The target is a DUF1033 domain-containing protein from Staphylococcaceae.

Target sequence: MYKIVTIRTDYEGWWLFDGWKDNIIKEIECHDYDEMVKQYQNLLEKYQTKFTNEVIGKHNIHAFYNNCDLSYCEDCEEDLQIFYSILILNDNSIYTPLPN

Starting nanobody, numbered sequentially along its chain: QVQLVESGGALVQPGGSLRLSCAASGFTISRSSTRWYRQAPGKEREWVAGILSRGGATSYEDSVEGRFTISRDDARNTVYLQMNSLKPEDTAVYYCAANVLSSGRLLYLYWGQGTQVTVSS

This is the structural model for those sequences.
């Protein structure tokens, strides 16, 4: 079973520190591979419309951000960039999609 | 003025080691999370490693984990990438990148000019 998850962090979502699932803000369950591919592409396109910046990293995970979307980090004494990253899970494990 | 300057790139044999440096000026590197990226000829730039500003936690691309180590020296305002057990597929231009506040706006990533690493078989 595939899931497409969106995580909200003040670093790119592909860093995947312990406890990263606590940062999930949205889940889409997909019945099969073909549904997952359609939903994933649709979600990527939606985010590409909503956000001005996109970076890709580990596991071919896409992270999106707008420059003014910051969160203050008291420990850092600095504002940090907020990222929305879209991940694919297959049976709760990170699934790496093929690059287009 | 903000600058990131990479150094330490060289030609090495497979199995060799290099230490790359990313020296920052115009901002405090420890208040920013710093990344190493690399770009091989004809390929997209890929993320290699990162070190968080808070706590100094590190993360690595799977193909380099166990071989590469990212570290930070706050006194020298510098981030390092220690690369061991180098392979021909590690051949690339290596860039450091960090979040830098400029003109009251956070630049997501400010990039250095890069340093060439060549692993010749």
């Amino acid at each position: 079973m595939y899931k497409i998850v969106t995580i909200r962090t003040d670093y790119e979502g592909w860093w995947l520190f312990d406890g990263w699932k606590d940062n999930i803000i949205k889940e889409i369950e997909c019945h099969d591979y073909d549904e997952m591919v359609k939903q994933y592409q649709n979600l990527l396109e939606k985010y590409q419309t909503k956000f001005t910046n996109e970076v890709i990293g580990k596991h071919n995970i896409h992270a999106f951000y707008n420059n003014c979307d910051l969160s203050y980090c008291e420990d850092c004494e600095e504002d940090l960039q907020i990222f929305y990253s879209i991940l694919i899970l297959n049976d709760n494990s990170i699934y790496t999609p093929l690059p287009n | 003025q903000v600058q990131l300057v990479e150094s330490g790139g060289a030609l090495v044999q497979p199995g060799g080691s290099l230490r790359l440096s990313c020296a920052a000026s115009g901002f405090t590197i420890s208040r920013s999370s710093t990344r190493w990226y690399r770009q091989a000829p004809g390929k997209e730039r890929e993320w290699v490693a990162g070190i968080l500003s808070r706590g100094g936690a590190t993360s690595y691309e799977d193909s380099v984990e166990g071989r590469f180590t990212i570290s930070r020296d706050d006194a020298r305002n510098t981030v390092y990438l220690q690369m061991n057990s180098l392979k021909p597929e590690d051949t690339a231009v290596y860039y450091c990148a960090a979040n830098v506040l400029s003109s009251g706006r956070l630049l997501y990533l400010y990039w250095g000019q890069g340093t060439q690493v060549t692993v010749s078989s």

All structures and changes in binding described here come from computation, not from experiment.

What happens when the binder's Leu52, in CDR2, is changed to Ser? Predicted binding is sharply reduced, and the starting design remains the current lead. Leucine rests against the target's Tyr11, Trp15 and Phe17, whereas the serine variant has no reliable bound model. A small polar side chain probably leaves this aromatic patch uncovered.

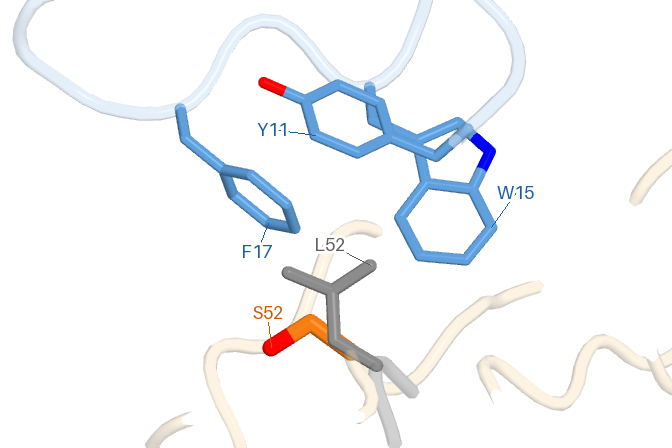
Leu52 to Ser is shown near the target's Tyr11, Trp15 and Phe17, with the old side chain gray, the new one orange and target residues blue. Here and below, any dashes link polar atoms that lie close in one sampled model; the text goes by what most predictions agree on, which may be fewer bonds.

How does the binder fare with Arg31 to Tyr in CDR1 and Thr58 to Tyr in CDR2? The pair is predicted to weaken binding greatly. Arg31 only grazes the target's Cys76, Glu77 and Glu78, and Thr58 its Phe17. The variant cannot be placed with confidence, and such light contacts do not explain why.

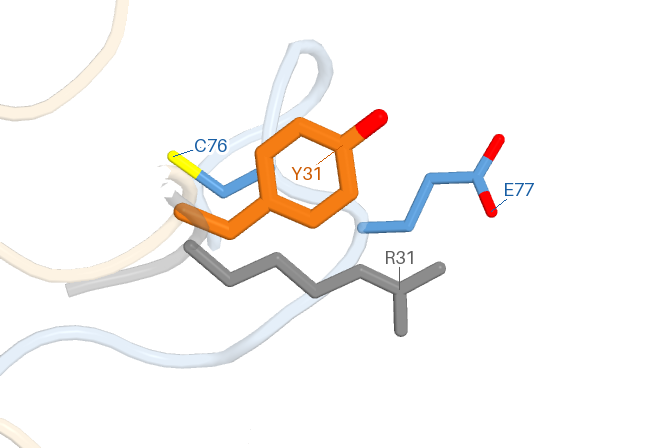
Arg31 to Tyr is shown beside the target's Cys76 and Glu77.

What follows from Ser33 to Ile in CDR1 with Tyr108 to Ile in CDR3? Predicted binding falls steeply, leaving no dependable complex. Ser33 just brushes the target's Trp15, but Tyr108 hydrogen-bonds to its Glu12 and lies against Val55, Tyr65 and Phe83. Losing these interactions may hurt, though this step does not separate the two mutations.

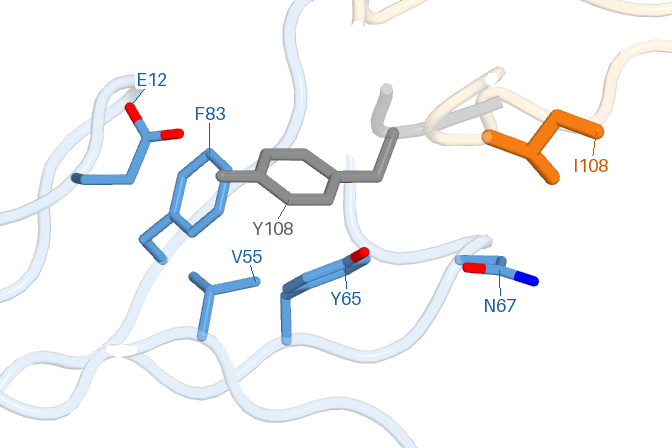
Tyr108 to Ile is shown with the target's Glu12, Val55, Tyr65 and Phe83.

What does Ser53 to Tyr do in CDR2? It is predicted to weaken binding severely. Serine makes only marginal contact with the target's Cys76, and with tyrosine the binder's placement becomes uncertain. There may be too little room for a ring.

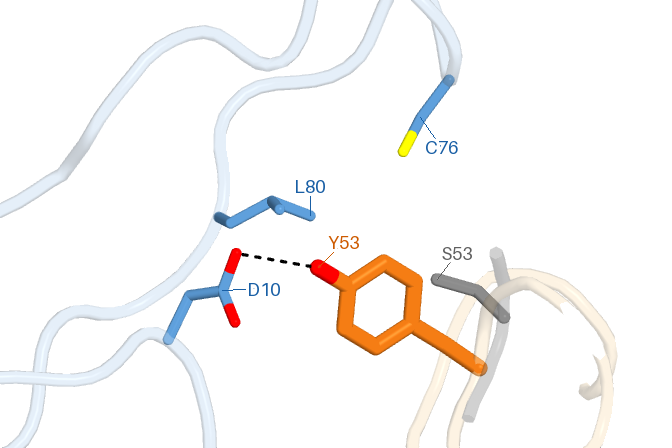
Ser53 to Tyr is shown near the target's Asp10, Cys76 and Leu80.

What comes of Arg31 to Lys in CDR1 with Leu106 to Tyr in CDR3? Predicted binding is greatly improved, and this variant becomes the current lead. Lys31 settles against the target's Glu78, which arginine only skimmed. Tyr106 lies on the target's Asn67 and Cys68, whereas leucine met Leu70 and Gln81.

Nearby, the backbone of the binder's Leu107 gains hydrogen bonds to the target's Asn67. The binder's Arg35 adds packing against target Glu12, while its Tyr108 lets go of Glu12 and Val55. A better-seated CDR3 may explain the gain, but neither mutation can be credited alone.

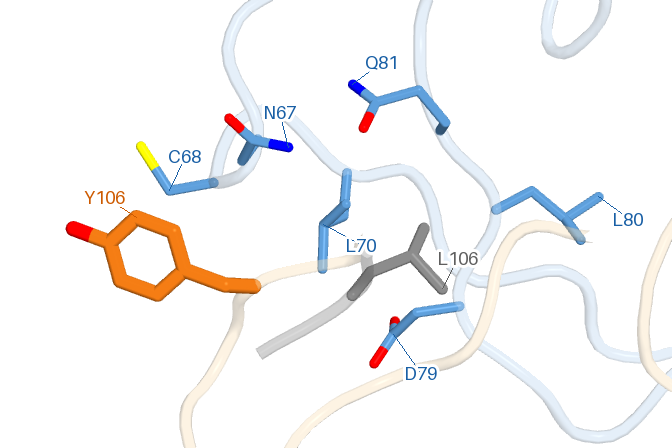
Leu106 to Tyr is shown with the target's Asn67, Cys68, Leu70 and Gln81.

How does the current lead respond to Leu52 to Thr in CDR2 plus Leu107 to Ile in CDR3? Predicted binding is much reduced, with no trustworthy pose. Leu52 covers the target's aromatic patch, and Leu107 fits against its Leu70, Leu80 and Gln81. Both replacements branch close to the backbone and may fit these surfaces poorly.

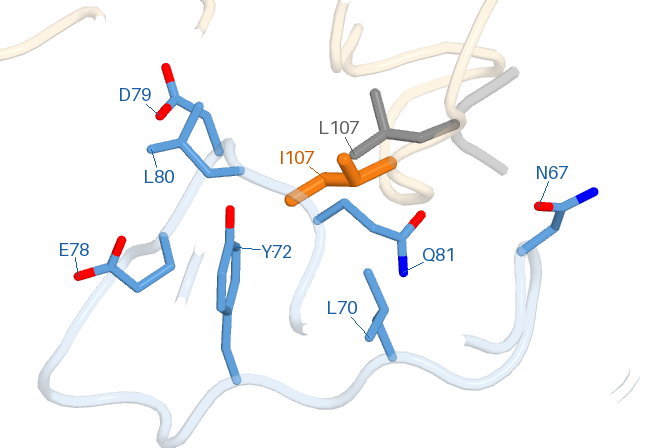
Leu107 to Ile is shown among the target's Asn67, Leu70, Leu80 and Gln81.

What about Gly50 to Phe in CDR2 with Tyr106 to Met in CDR3? This step is predicted to weaken binding substantially and gives no reliable complex. Gly50 sits at the edge of the target's Trp15, where a ring might clash, and methionine may not reproduce tyrosine's packing on the target's Asn67 and Cys68.

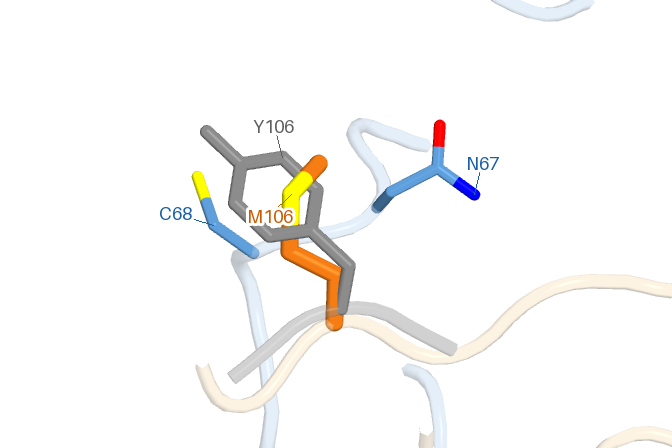
Tyr106 to Met is shown beside the target's Asn67 and Cys68.

What if Thr58 to Tyr in CDR2 is paired with Leu107 to Ile in CDR3? Predicted binding drops heavily, and the bound arrangement is unresolved. Thr58 hardly reaches the target's Phe17, while Leu107 engages the target through both backbone and side chain. Each mutation has appeared in another unfavorable pair, so either or both could be responsible.

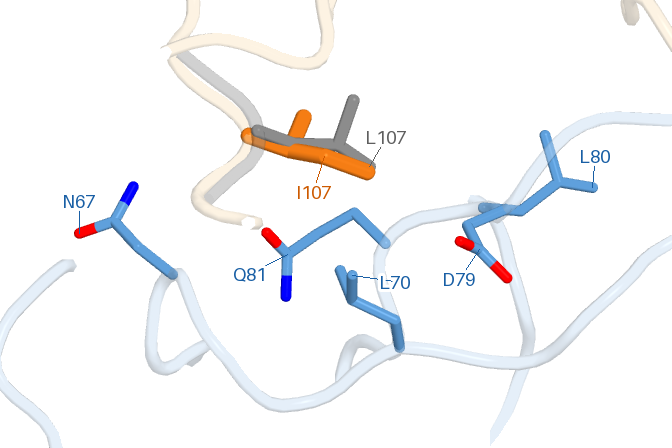
Leu107 to Ile is shown with the target's Asn67, Leu70, Asp79, Leu80 and Gln81.

What is the effect of Asn99 to Glu in CDR3? Predicted binding is essentially unchanged, so the mutation is not kept. Asparagine grazes the target's Phe83, and glutamate adds only faint contact with its Leu80 and Gln81. Neither side chain appears to contribute much.

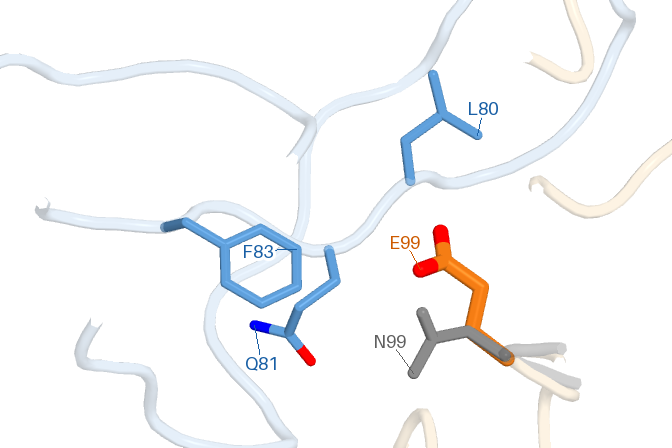
Asn99 to Glu is shown near the target's Leu80, Gln81 and Phe83.

How do Thr58 to Phe in CDR2 and Arg105 to Phe in CDR3 fare together? They are predicted to weaken binding markedly. Like the residues they replace, Phe58 merely skims the target's Phe17, and Phe105 its Asn67, Cys68 and Leu70. The binder's Ser59 loses its packing on Phe17, but that hardly explains so large a drop.

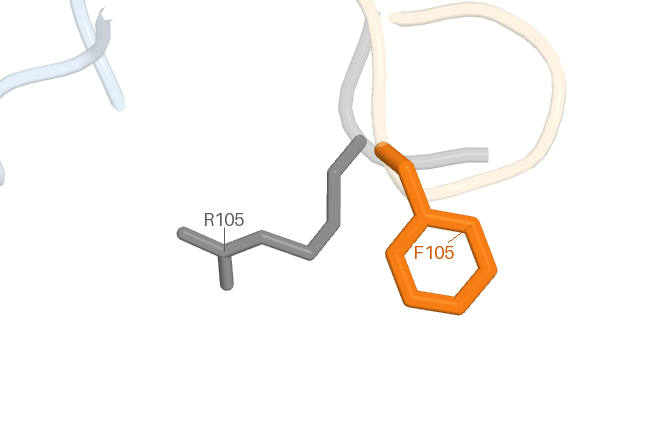
Arg105 to Phe is shown with no target residue close enough to draw.

What results from Leu107 to Tyr and Tyr108 to Arg, neighbors in CDR3? Predicted binding is far weaker, and no convincing pose emerges. In the current lead, Tyr108 only brushes the target's Asn67, while Leu107 nestles against its Leu70, Leu80 and Gln81. A ring at 107 may crowd that site, though arginine could also contribute.

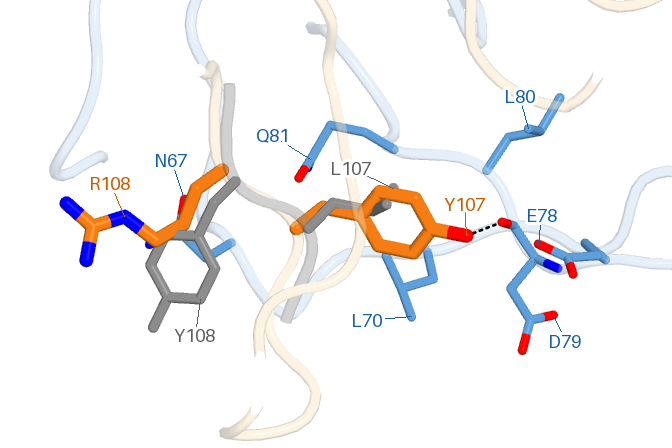
Leu107 to Tyr and Tyr108 to Arg are shown with the target's Asn67, Leu70, Leu80 and Gln81.

What does Arg105 to Ser do in CDR3? It leaves predicted binding about the same, and the current lead stands. Both residues sit loosely by the target's Asn67, Cys68 and Leu70, although the binder's Tyr108 now leans on Asn67. The long, charged side chain seems dispensable here.

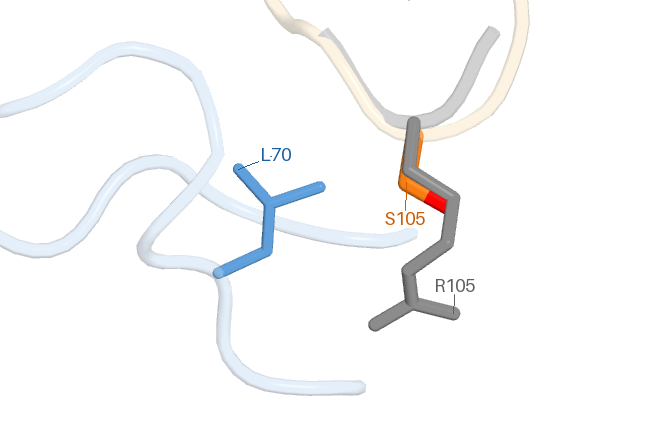
Arg105 to Ser is shown near the target's Leu70.

And Arg35 to Val, in CDR1? A large loss of binding is predicted. Arginine forms a salt bridge with the target's Glu12 and presses on Trp15, while valine makes no lasting contact. The binder shifts, gaining contacts with the target's Ile56, Gly57 and Lys58 but losing others with Trp15, Cys73 and Glu78. Arginine's reach and charge probably anchor the original pose.

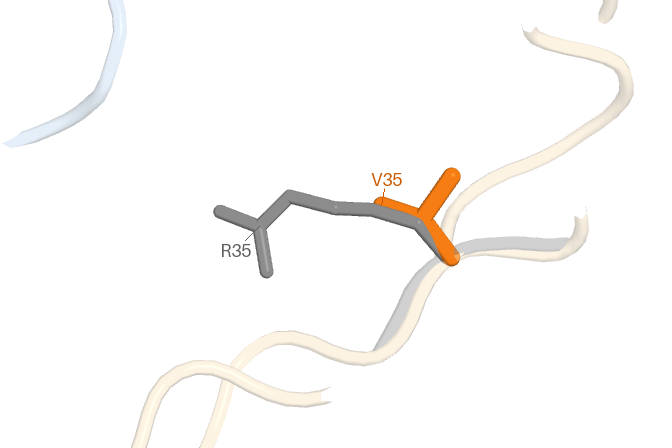
Arg35 to Val is shown with the earlier binder laid onto the variant's pose and no target residue close enough to draw.

What happens with Leu107 to Asn in CDR3? Predicted binding is strongly reduced. Asparagine keeps the backbone-to-backbone hydrogen bond with the target's Asn67 and still meets Leu70 and Gln81, but loses the other bond to Asn67 and the packing on Leu80. The binder's Arg54 also leaves target Cys73. This single mutation suggests that the site prefers a hydrophobic side chain.

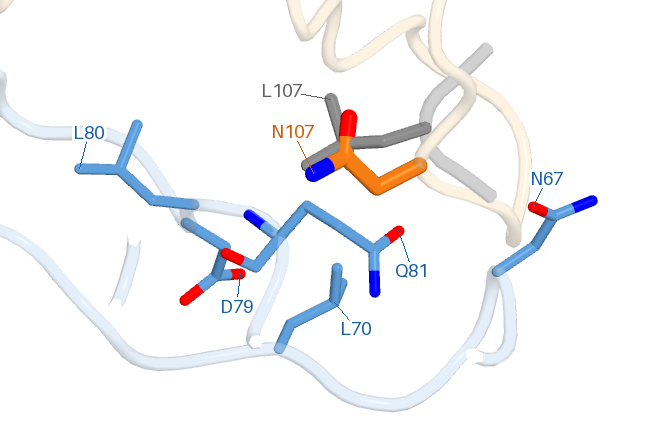
Leu107 to Asn is shown among the target's Asn67, Leu70, Leu80 and Gln81.

How does Ala57 to Arg in CDR2 turn out? It is predicted to weaken binding drastically, and the variant cannot be docked reliably. Alanine's methyl group rests on the target's Phe17, a nonpolar contact that a long, charged side chain probably disrupts.

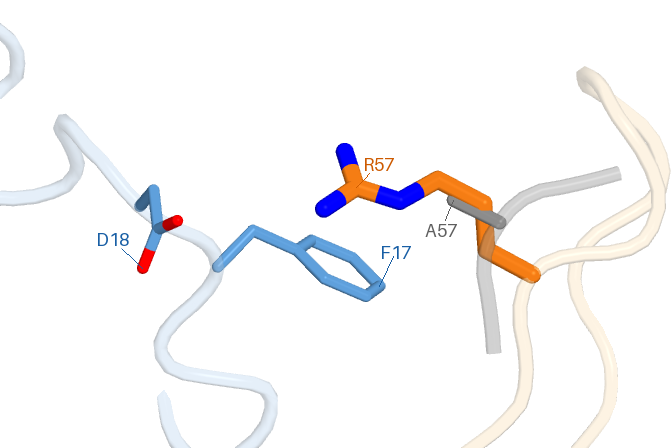
Ala57 to Arg is shown beside the target's Phe17 and Asp18.

What is the result of Thr34 to Phe in CDR1? Predicted binding falls sharply, with no dependable bound model. Threonine scarcely touches the target's Trp15, so the contacts offer little explanation. The ring might instead disturb the nanobody's own packing.

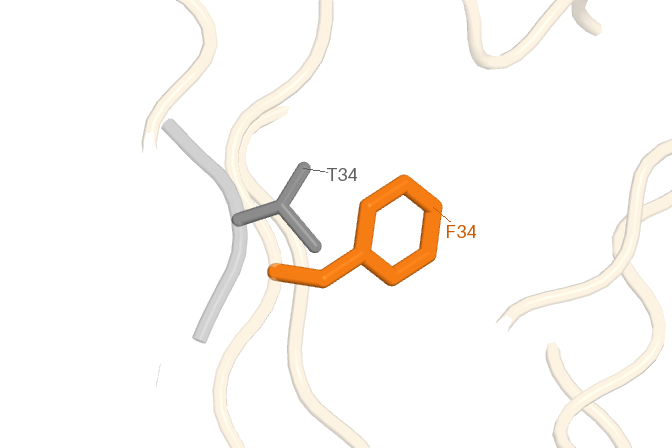
Thr34 to Phe is shown with no target residue near enough to draw.

What does Leu52 to Tyr do in CDR2? It is predicted to strengthen binding and joins the current lead. Tyrosine preserves the contacts with the target's Tyr11, Trp15 and Phe17, and adds packing and a hydrogen bond to Asp10. Elsewhere, the binder's Tyr108 gains packing on target Asn67, and its Ser59 loses packing on Phe17. A ring with a polar tip seems well suited to an aromatic patch bordered by an acid.

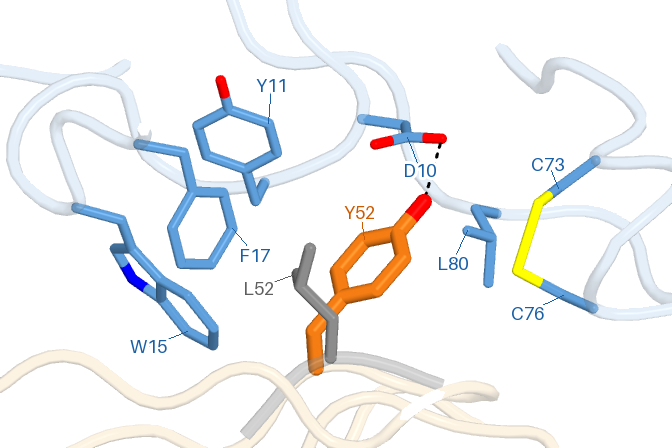
Leu52 to Tyr is shown with the target's Asp10, Tyr11, Trp15 and Phe17.

What follows from Ser33 to Asn in CDR1? Predicted binding is improved, and the mutation is carried forward. Where serine only brushed the target's Trp15, asparagine packs against it and hydrogen-bonds to the backbone of Asp10. That added reach apparently outweighs the lost packing between the binder's Arg54 and target Cys76.

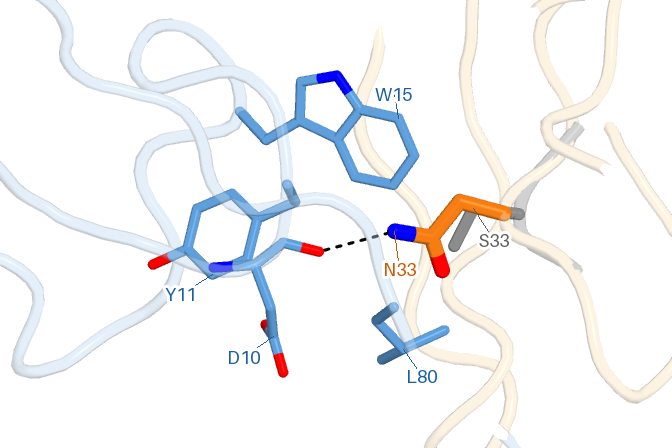
Ser33 to Asn is shown near the target's Asp10, Tyr11 and Trp15.

What comes of Lys31 to Trp in CDR1 with Ile51 to Trp in CDR2? The pair is predicted to weaken binding greatly, yields no reliable pose and is dropped. Lys31 lies against the target's acidic Glu78, while Ile51 hardly reaches its Trp15. Lost charge or added bulk could be the cause.

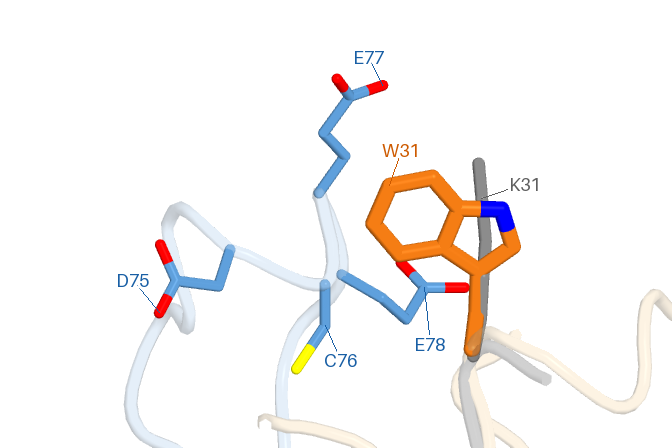
Lys31 to Trp is shown near the target's Asp75, Cys76, Glu77 and Glu78, with the variant laid onto the earlier design's pose.

The best design overall carries Arg31 to Lys, Ser33 to Asn, Leu52 to Tyr and Leu106 to Tyr, and its predicted binding is far stronger than that of the start.

Final sequence: QVQLVESGGALVQPGGSLRLSCAASGFTISKSNTRWYRQAPGKEREWVAGIYSRGGATSYEDSVEGRFTISRDDARNTVYLQMNSLKPEDTAVYYCAANVLSSGRYLYLYWGQGTQVTVSS

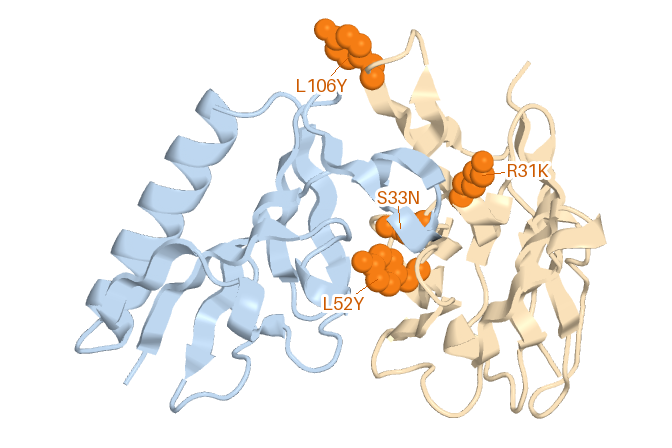
The final complex is shown with the target pale blue, the binder pale orange and the side chains that differ from the start as orange spheres.

The predictions favor a binder that covers the target's aromatic Tyr11, Trp15 and Phe17 while pairing with the neighboring Asp10 and Glu12. On the binder, that means a long, positive Arg35, an aromatic hydrogen-bond donor at 52, a polar Asn33 and a small Ala57. Trp47, Ser59 and Tyr60 add support, as do salt bridges from Arg54 and Asp62 to the target's Asp10 and Lys58, although no step varies these positions.

In CDR3, the predictions favor leucine at 107, with its backbone bonded to the target's Asn67 and its side chain against Leu70, Leu80 and Gln81. The binder's Tyr106 and Lys31 are favored as a pair, while positions 99 and 105 tolerate the polar replacements tried. The changes to avoid are a short nonpolar residue at 35, small polar residues at 52 or 107, and bulky ones at 34, 53 or 57. Aromatics at 31, 50, 51 and 58 also look risky, though that evidence comes only from paired mutations.